# Reshaping a minibinder against an MmcQ/YjbR family protein

The target was a bacterial MmcQ/YjbR family DNA-binding protein.

Target sequence: MTPAAFRKLALSHHETEERQHMNHPDFRVAGKIFATLGYPDKTRGMVKLSPEDQHYFSKDYPDIFIPVKGAWGRRGATSVQLKAAKKEVLAKAIAAAWRNVAPRRLVQPKNST

Starting binder sequence: SEEREERLESLEIRLENDLWLFYMGVMDLRRKIMEGKISEEKAKERLDEIAKIFDKIVELIEKIRRVQ

A model of the two together, with the target as the first chain:
Amino acid sequence: MTPAAFRKLALSHHETEERQHMNHPDFRVAGKIFATLGYPDKTRGMVKLSPEDQHYFSKDYPDIFIPVKGAWGRRGATSVQLKAAKKEVLAKAIAAAWRNVAPRRLVQPKNST
Amino acid sequence: SEEREERLESLEIRLENDLWLFYMGVMDLRRKIMEGKISEEKAKERLDEIAKIFDKIVELIEKIRRVQ
Repeated sequence: MTPAAFRKLALSHHETEERQHMNHPDFRVAGKIFATLGYPDKTRGMVKLSPEDQHYFSKDYPDIFIPVKGAWGRRGATSVQLKAAKKEVLAKAIAAAWRNVAPRRLVQPKNST
Repeated sequence: SEEREERLESLEIRLENDLWLFYMGVMDLRRKIMEGKISEEKAKERLDEIAKIFDKIVELIEKIRRVQ
């Protein structure tokens, strides 16, 4: 998959906007970053997965989803090899990242009061 | 007040974002250096950008303290 395809998949989600930091796109839901492009280079993206989702994606697709080293990797930050990622797999990972970061009102339509 | 609560929430979101950007920037630069995929000149430019994120983080912490 290409950076353009990653971008399109990221922006397909509700209340998602693109911003730029250090000339690299980041994607935010309700103001919170859930994905970026171009870190560390233009062949890669990054997704903020829950640690549980990170485990499953990196286990099932170790050539595509590589946990970032250090504390942020342990909190779910995951590098994405764009060329190795097919559309279906990339879409699932981006959706999981969006769901992990999105406010509950966007993920769960019923109240939990 | 609701205005104070909303301001704190907005500041905290920005702080969380900048912490992620700072850490990701540091770790990505470290990897590029170790892989030999970045020139010394570009590495220095990236370090300056990362340092500016740190300055923003400090400013956000000070703003949060003033609102509380």

Every structure and binding outcome described here was predicted by computation, not measured.

## Trial 1

The binder's first replacements were N to S at position 17 and W to K at position 20. N17 had hydrogen-bonded to the backbone of target G31 and I33, while W20 lay against target K48, W72 and A77. Evaluating the pair suggested far poorer binding, so the starting design remained the running best. No reliable pose emerged. Serine may have been too short, and lysine unwelcome beside target K48.

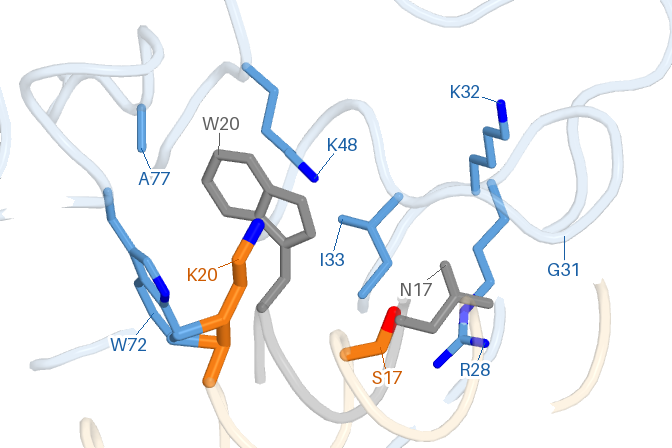
Binder N17 to S and W20 to K near target G31, I33, K48 and W72, with old side chains gray, new ones orange and target residues blue. These views use one predicted model apiece and draw its polar contacts as dashes; the discussion ignores those that don't recur across predictions.

## Trial 2

Next came L to V at position 19, which touched target W72, and R to W at position 31, which sat against target P40 near the like-charged R44. These were expected to leave binding much as it was, and were not kept. Valine still reached W72, but tryptophan only grazed target P40 and D41. Any relief from repulsion may have been offset by lost packing.

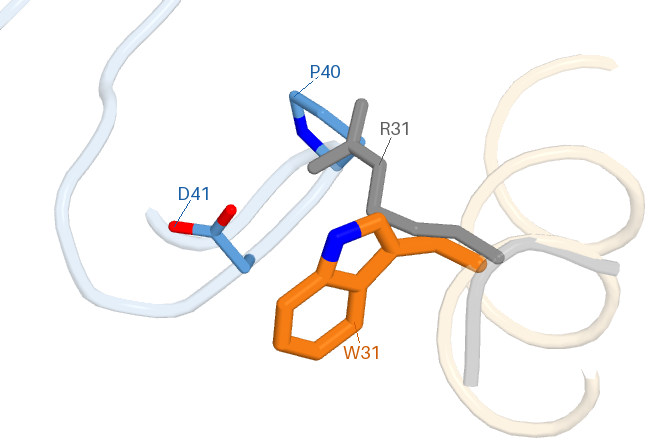
Binder R31 to W near target P40 and D41, with the old binder laid onto the new pose.

## Trial 3

M to K at position 24 replaced a side chain resting on target M46. With lysine, the binder likely ranked alongside the running best, which stayed in place. K24 met target H24 and Y39 instead. Binder E16 gained a salt bridge to target R75, and binder W20 traded target K48 and A77 for Y39 and V68, apparently without net benefit.

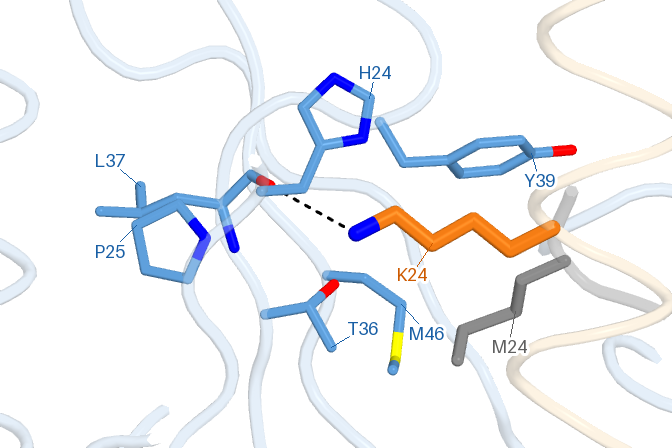
Binder M24 to K among target H24, Y39 and M46.

## Trial 4

I to Q at position 13, which lay against target G31 and K32, came with N to M at position 17, the backbone-bonding asparagine. Checked in silico, the pair looked like a downgrade and was dropped. The variant could not be placed with confidence, perhaps because methionine cannot reproduce an amide's hydrogen bonds, though Q13 may have contributed.

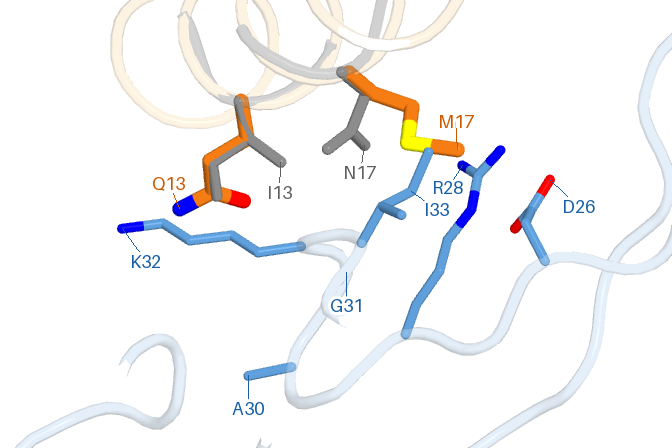
Binder I13 to Q and N17 to M near target G31, K32 and I33, with the variant laid onto the earlier pose.

## Trial 5

N to Y at position 17 again removed that amide, now alongside Y to I at position 23. Y23 had leaned on target W72 and hydrogen-bonded to the backbone of target K69. Modelling suggested poorer binding, and neither was kept. The pose was uncertain, but backbone hydrogen bonds were plausibly lost at both sites.

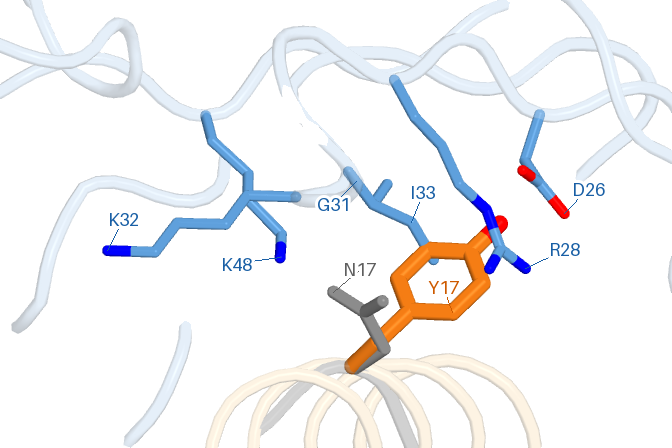
Binder N17 to Y near target G31 and I33, with the variant laid onto the earlier pose.

## Trial 6

E to R at position 16 reversed a charge that just brushed target K32, while Y to D at position 23 removed the ring beside target W72. The pair was expected to weaken binding and was discarded. There was no dependable pose to inspect. Arginine near a lysine, or a carboxylate against an indole face, could each have been costly.

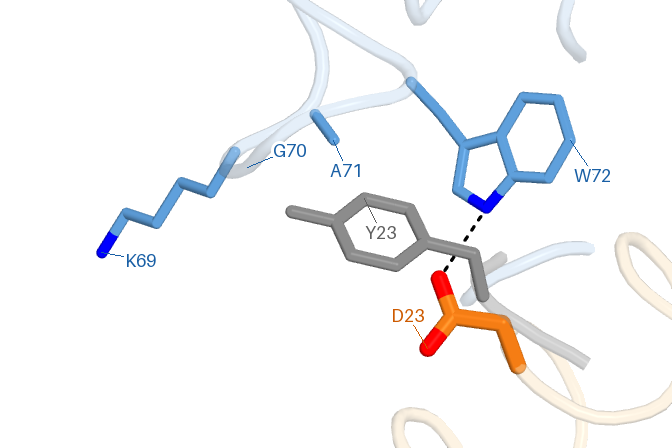
Binder Y23 to D beside target K69 and W72.

## Trial 7

I to V at position 13 trimmed the side chain against target G31 and K32. R to S at position 46, on the second helix, shortened one that skimmed target M22, H24 and Y39. The variant was predicted to rank alongside the running best and was set aside. Valine retained K32 and serine still grazed M22, suggesting that the missing atoms had contributed little.

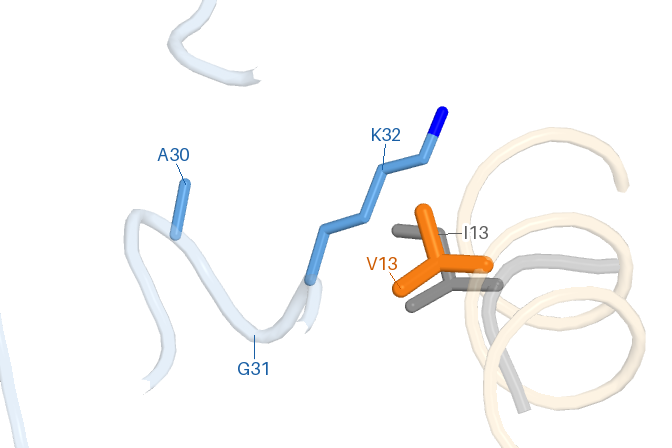
Binder I13 to V beside target G31 and K32.

## Trial 8

M to L at position 24 changed the residue on target M46. In silico it looked like an upgrade, and it became the running best. Leucine kept M46 and added target T36 and Y39, so its branched shape probably fitted this largely nonpolar patch better. Elsewhere, binder R31 gained a hydrogen bond to the backbone of target P40, and binder R46 settled against target M22 as binder I53 left it.

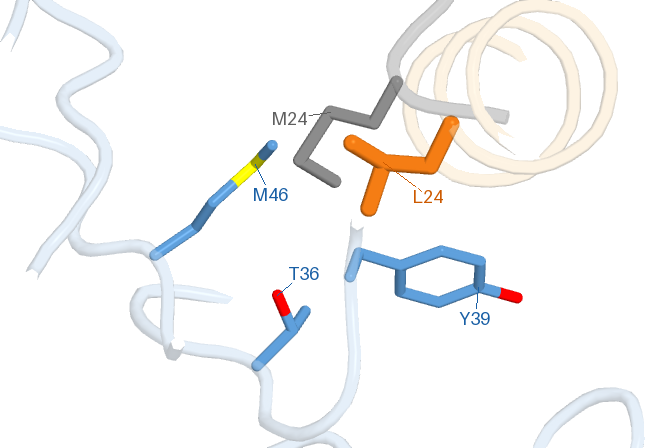
Binder M24 to L among target T36, Y39 and M46.

## Trial 9

L to M at position 19, against target W72, was paired with E to D at position 49, against target M22. The calculation suggested essentially unchanged binding, and neither was carried forward. Both new residues kept the same partners, consistent with conservative changes at tolerant sites.

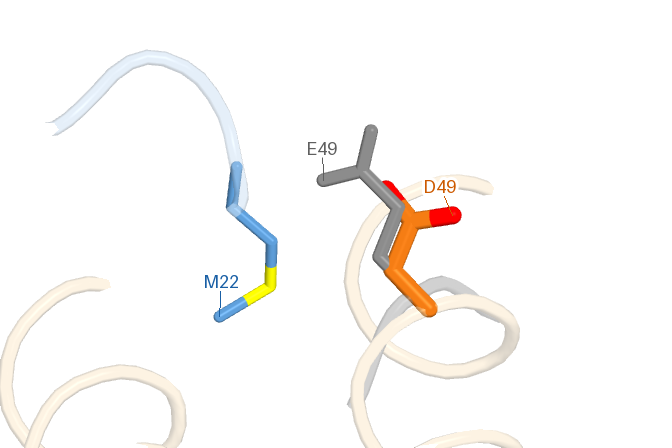
Binder E49 to D beside target M22.

## Trial 10

I to L at position 13 and I to P at position 50 altered residues touching target K32 and M22, respectively. They were expected to weaken binding greatly and were rejected. No convincing pose was found. Proline lacks a backbone amide hydrogen and may have disrupted the second helix, although leucine was not tested alone.

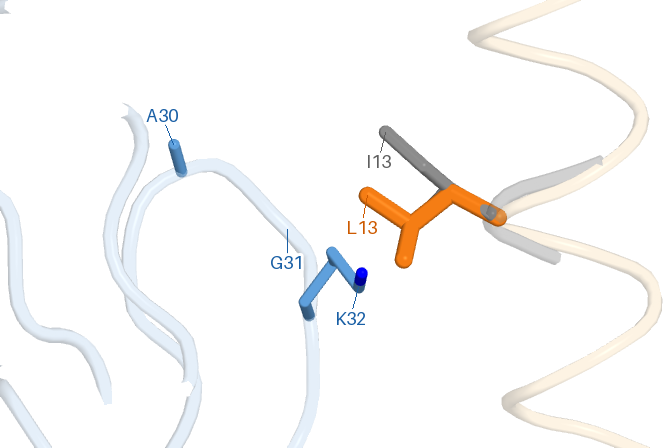
Binder I13 to L near target G31 and K32, with the variant laid onto the earlier pose.

## Trial 11

L to F at position 21 enlarged the side chain against target H21 and I33, while E to D at position 49 shortened one on target M22. With both, the binder likely ranked below the running best, which stood. Phenylalanine added target R28, but aspartate scarcely reached M22, and binder W20 lost target I33, K48 and A77. Since D49 had been tolerated in trial 9, crowding by the new ring seemed the likelier cause.

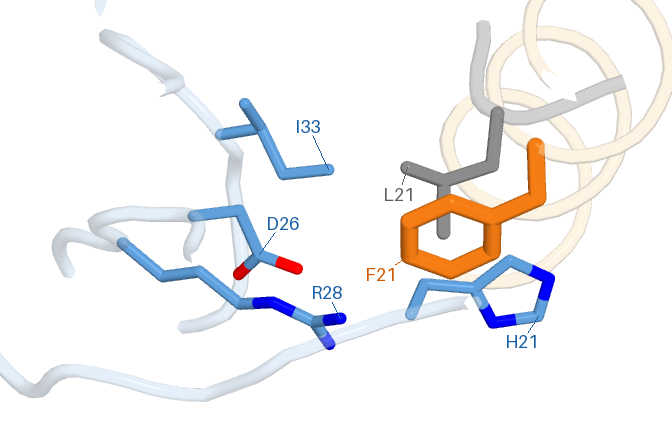
Binder L21 to F among target H21, R28 and I33.

## Trial 12

L to S at position 19, against target W72, accompanied D to E at position 28, against target Y39. Computationally this looked like an upgrade, and both entered the running best. Serine almost let go of W72, and binder R31 lost its backbone hydrogen bond. Glutamate, however, lay along target H24, Y39 and P40 and hydrogen-bonded to H24. Its extra reach was a plausible explanation, though the replacements were not separated.

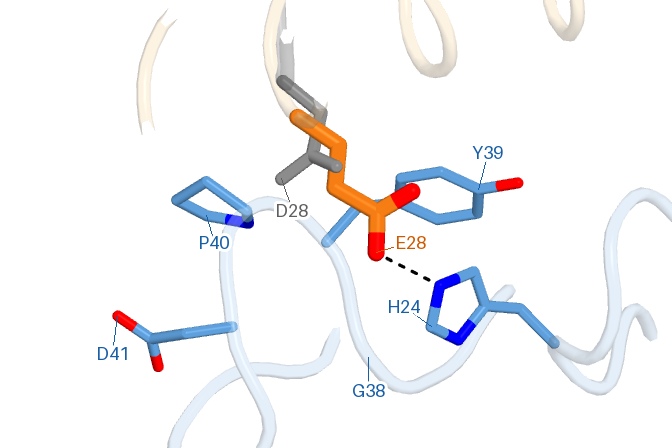
Binder D28 to E near target H24, Y39 and P40.

## Trial 13

E to Q at position 49 neutralized a side chain resting on target M22. Evaluating it suggested about the same binding, so glutamate stayed. Glutamine made the same contact, implying that charge mattered little there.

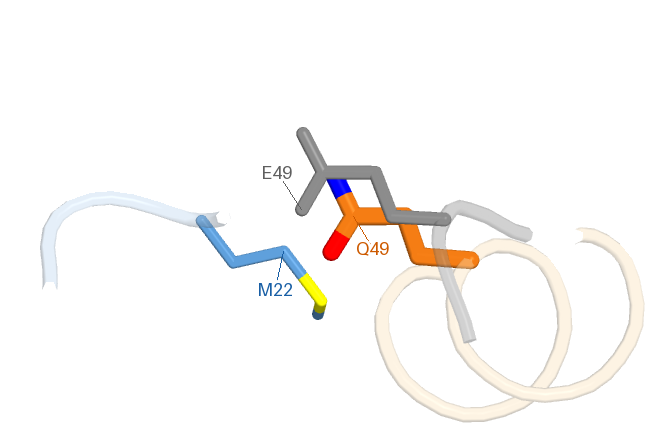
Binder E49 to Q beside target M22.

## Trial 14

N to S at position 17 shortened the link to the backbone of target G31 and I33, while L to F at position 24 enlarged the residue on target T36, Y39 and M46. Binding was expected to weaken sharply, and both were dropped. Serine kept the G31 hydrogen bond but not the one to I33, and phenylalanine lost T36. Either loss could have mattered.

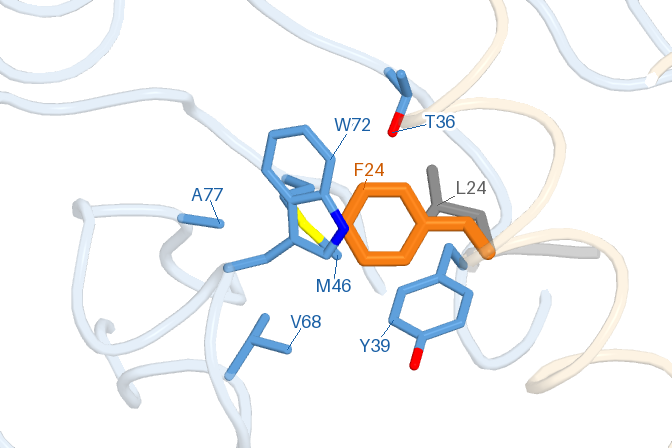
Binder L24 to F among target T36, Y39 and M46.

## Trial 15

L to P at position 24 changed that same leucine, together with I to F at position 50, against target M22. The variant was predicted to rank far below the running best and went no further. Its placement was unresolved. Proline probably distorted the main binding helix, though the bulkier F50 may also have interfered.

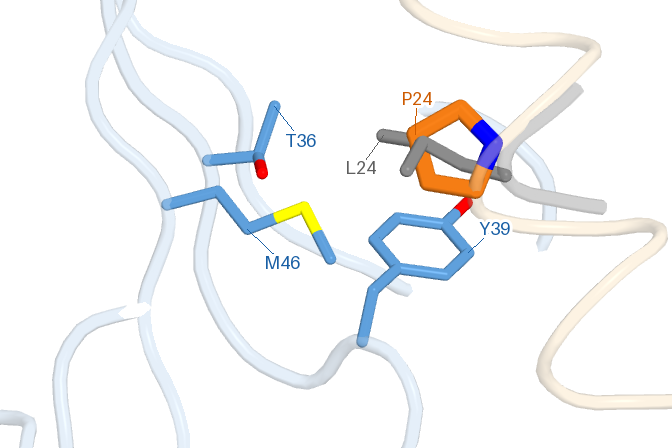
Binder L24 to P near target T36, Y39 and M46, with the variant laid onto the earlier pose.

## Trial 16

E to Q at position 16 came with Y to E at position 23. Both old residues touched target W72, and E16 formed a salt bridge with target K48. In silico this looked like a severe downgrade, and it was rejected. Q16 lost the bridge and merely brushed target K32. E23 stayed against W72 and hydrogen-bonded to it, but that apparently could not repay the lost ion pair and aromatic surface.

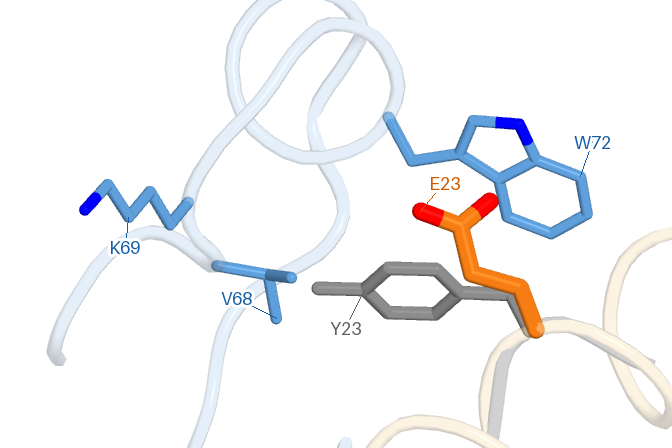
Binder Y23 to E near target V68, K69 and W72.

## Trial 17

I to Q at position 13, against target K32, was combined with G to I at position 25, which had hardly reached target M22 and Y39. Modelling suggested much poorer binding, and neither was retained. Glutamine gained a hydrogen bond to the backbone of target G31, and I25 met M22 while binder I50 lost it. Added bulk may have disturbed the helix pair, but the contacts alone did not explain so large a drop.

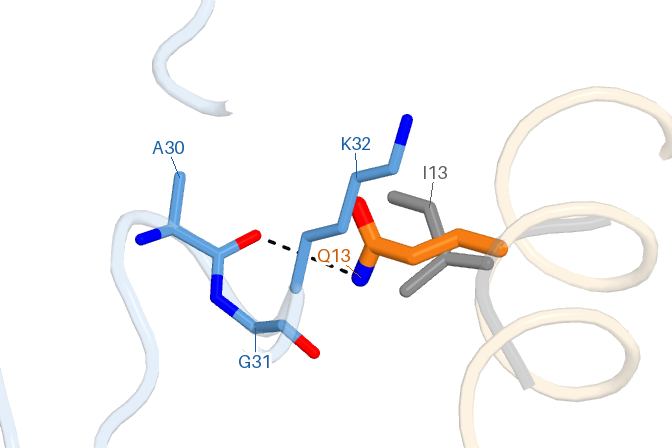
Binder I13 to Q beside target G31 and K32.

## Trial 18

Y to H at position 23 exchanged the ring against target W72. It was expected to leave binding about as it was, and tyrosine stayed. Histidine preserved the contact, suggesting that a smaller aromatic ring sufficed.

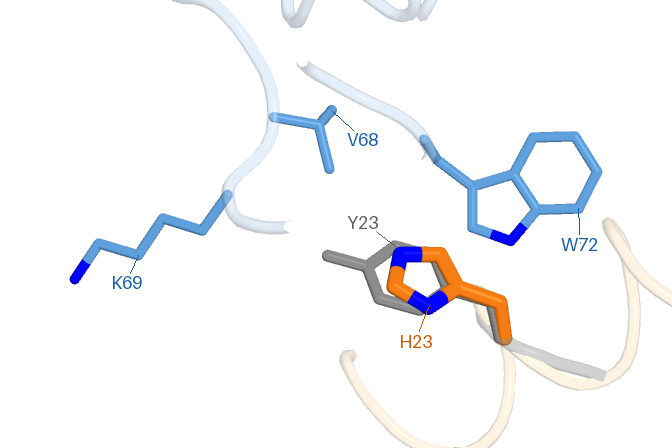
Binder Y23 to H near target V68, K69 and W72.

## Trial 19

W to L at position 20 shrank a side chain spanning target I33, M46, K48, W72 and A77, and came with E to Q at position 49, on target M22. With these, the binder likely ranked above the running best, and it took that place. Leucine kept all those partners except A77, and glutamine kept M22. Because Q49 alone had changed little in trial 13, the gain pointed to leucine, which perhaps fitted with less strain.

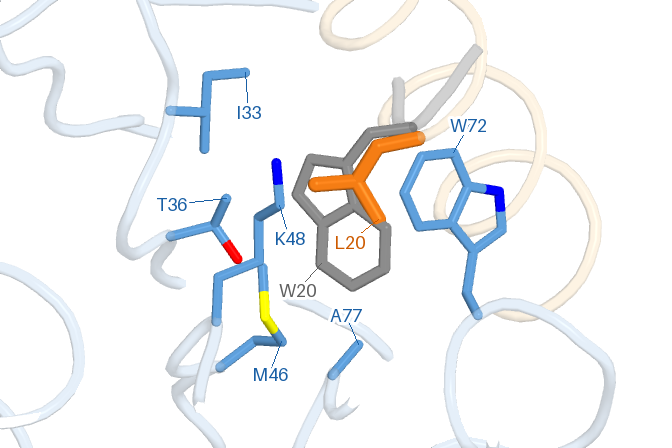
Binder W20 to L among target I33, M46, K48, W72 and A77.

## What this target wants from a binder

The best design came from trial 19 and was predicted to bind far better than the start, with a confidently modelled interface. It carried L to S at position 19, W to L at 20, M to L at 24, D to E at 28 and E to Q at 49.

Final binder sequence: SEEREERLESLEIRLENDSLLFYLGVMELRRKIMEGKISEEKAKERLDQIAKIFDKIVELIEKIRRVQ

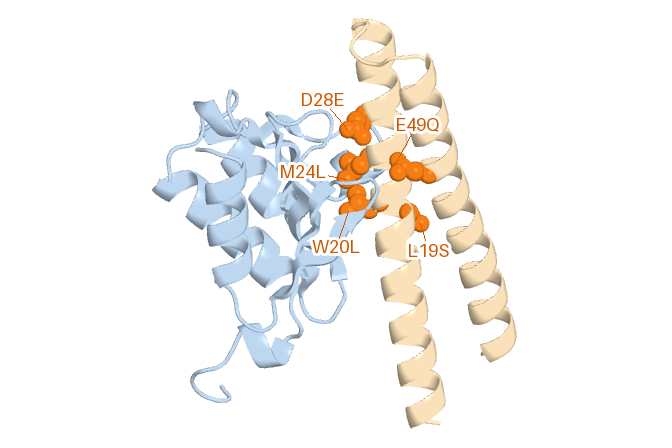
The final complex, with the target pale blue, the binder pale orange and side chains differing from the start as orange spheres.

The predictions favored a first helix with leucines at 20, 21 and 24, covering the target surface around I33, M46 and Y39, and an aromatic ring at 23 against target W72. Around these they favored polar groups with suitable reach: glutamate at 16 pairing with target K32 and K48, asparagine at 17 bonding to the backbone of target G31 and I33, and glutamate at 28 bonding to target H24. These polar preferences rested on paired replacements and were correspondingly less certain.

Isoleucine or valine served at 13 and position 19 was permissive, while positions 46, 49, 50 and 53 on the second helix gathered around target M22. The predictions disfavored variants that put proline in either helix, gave up E16 or N17, or added bulk at 21 or 25 or an aromatic ring at 24. On this surface, fit appeared to matter more than side-chain size.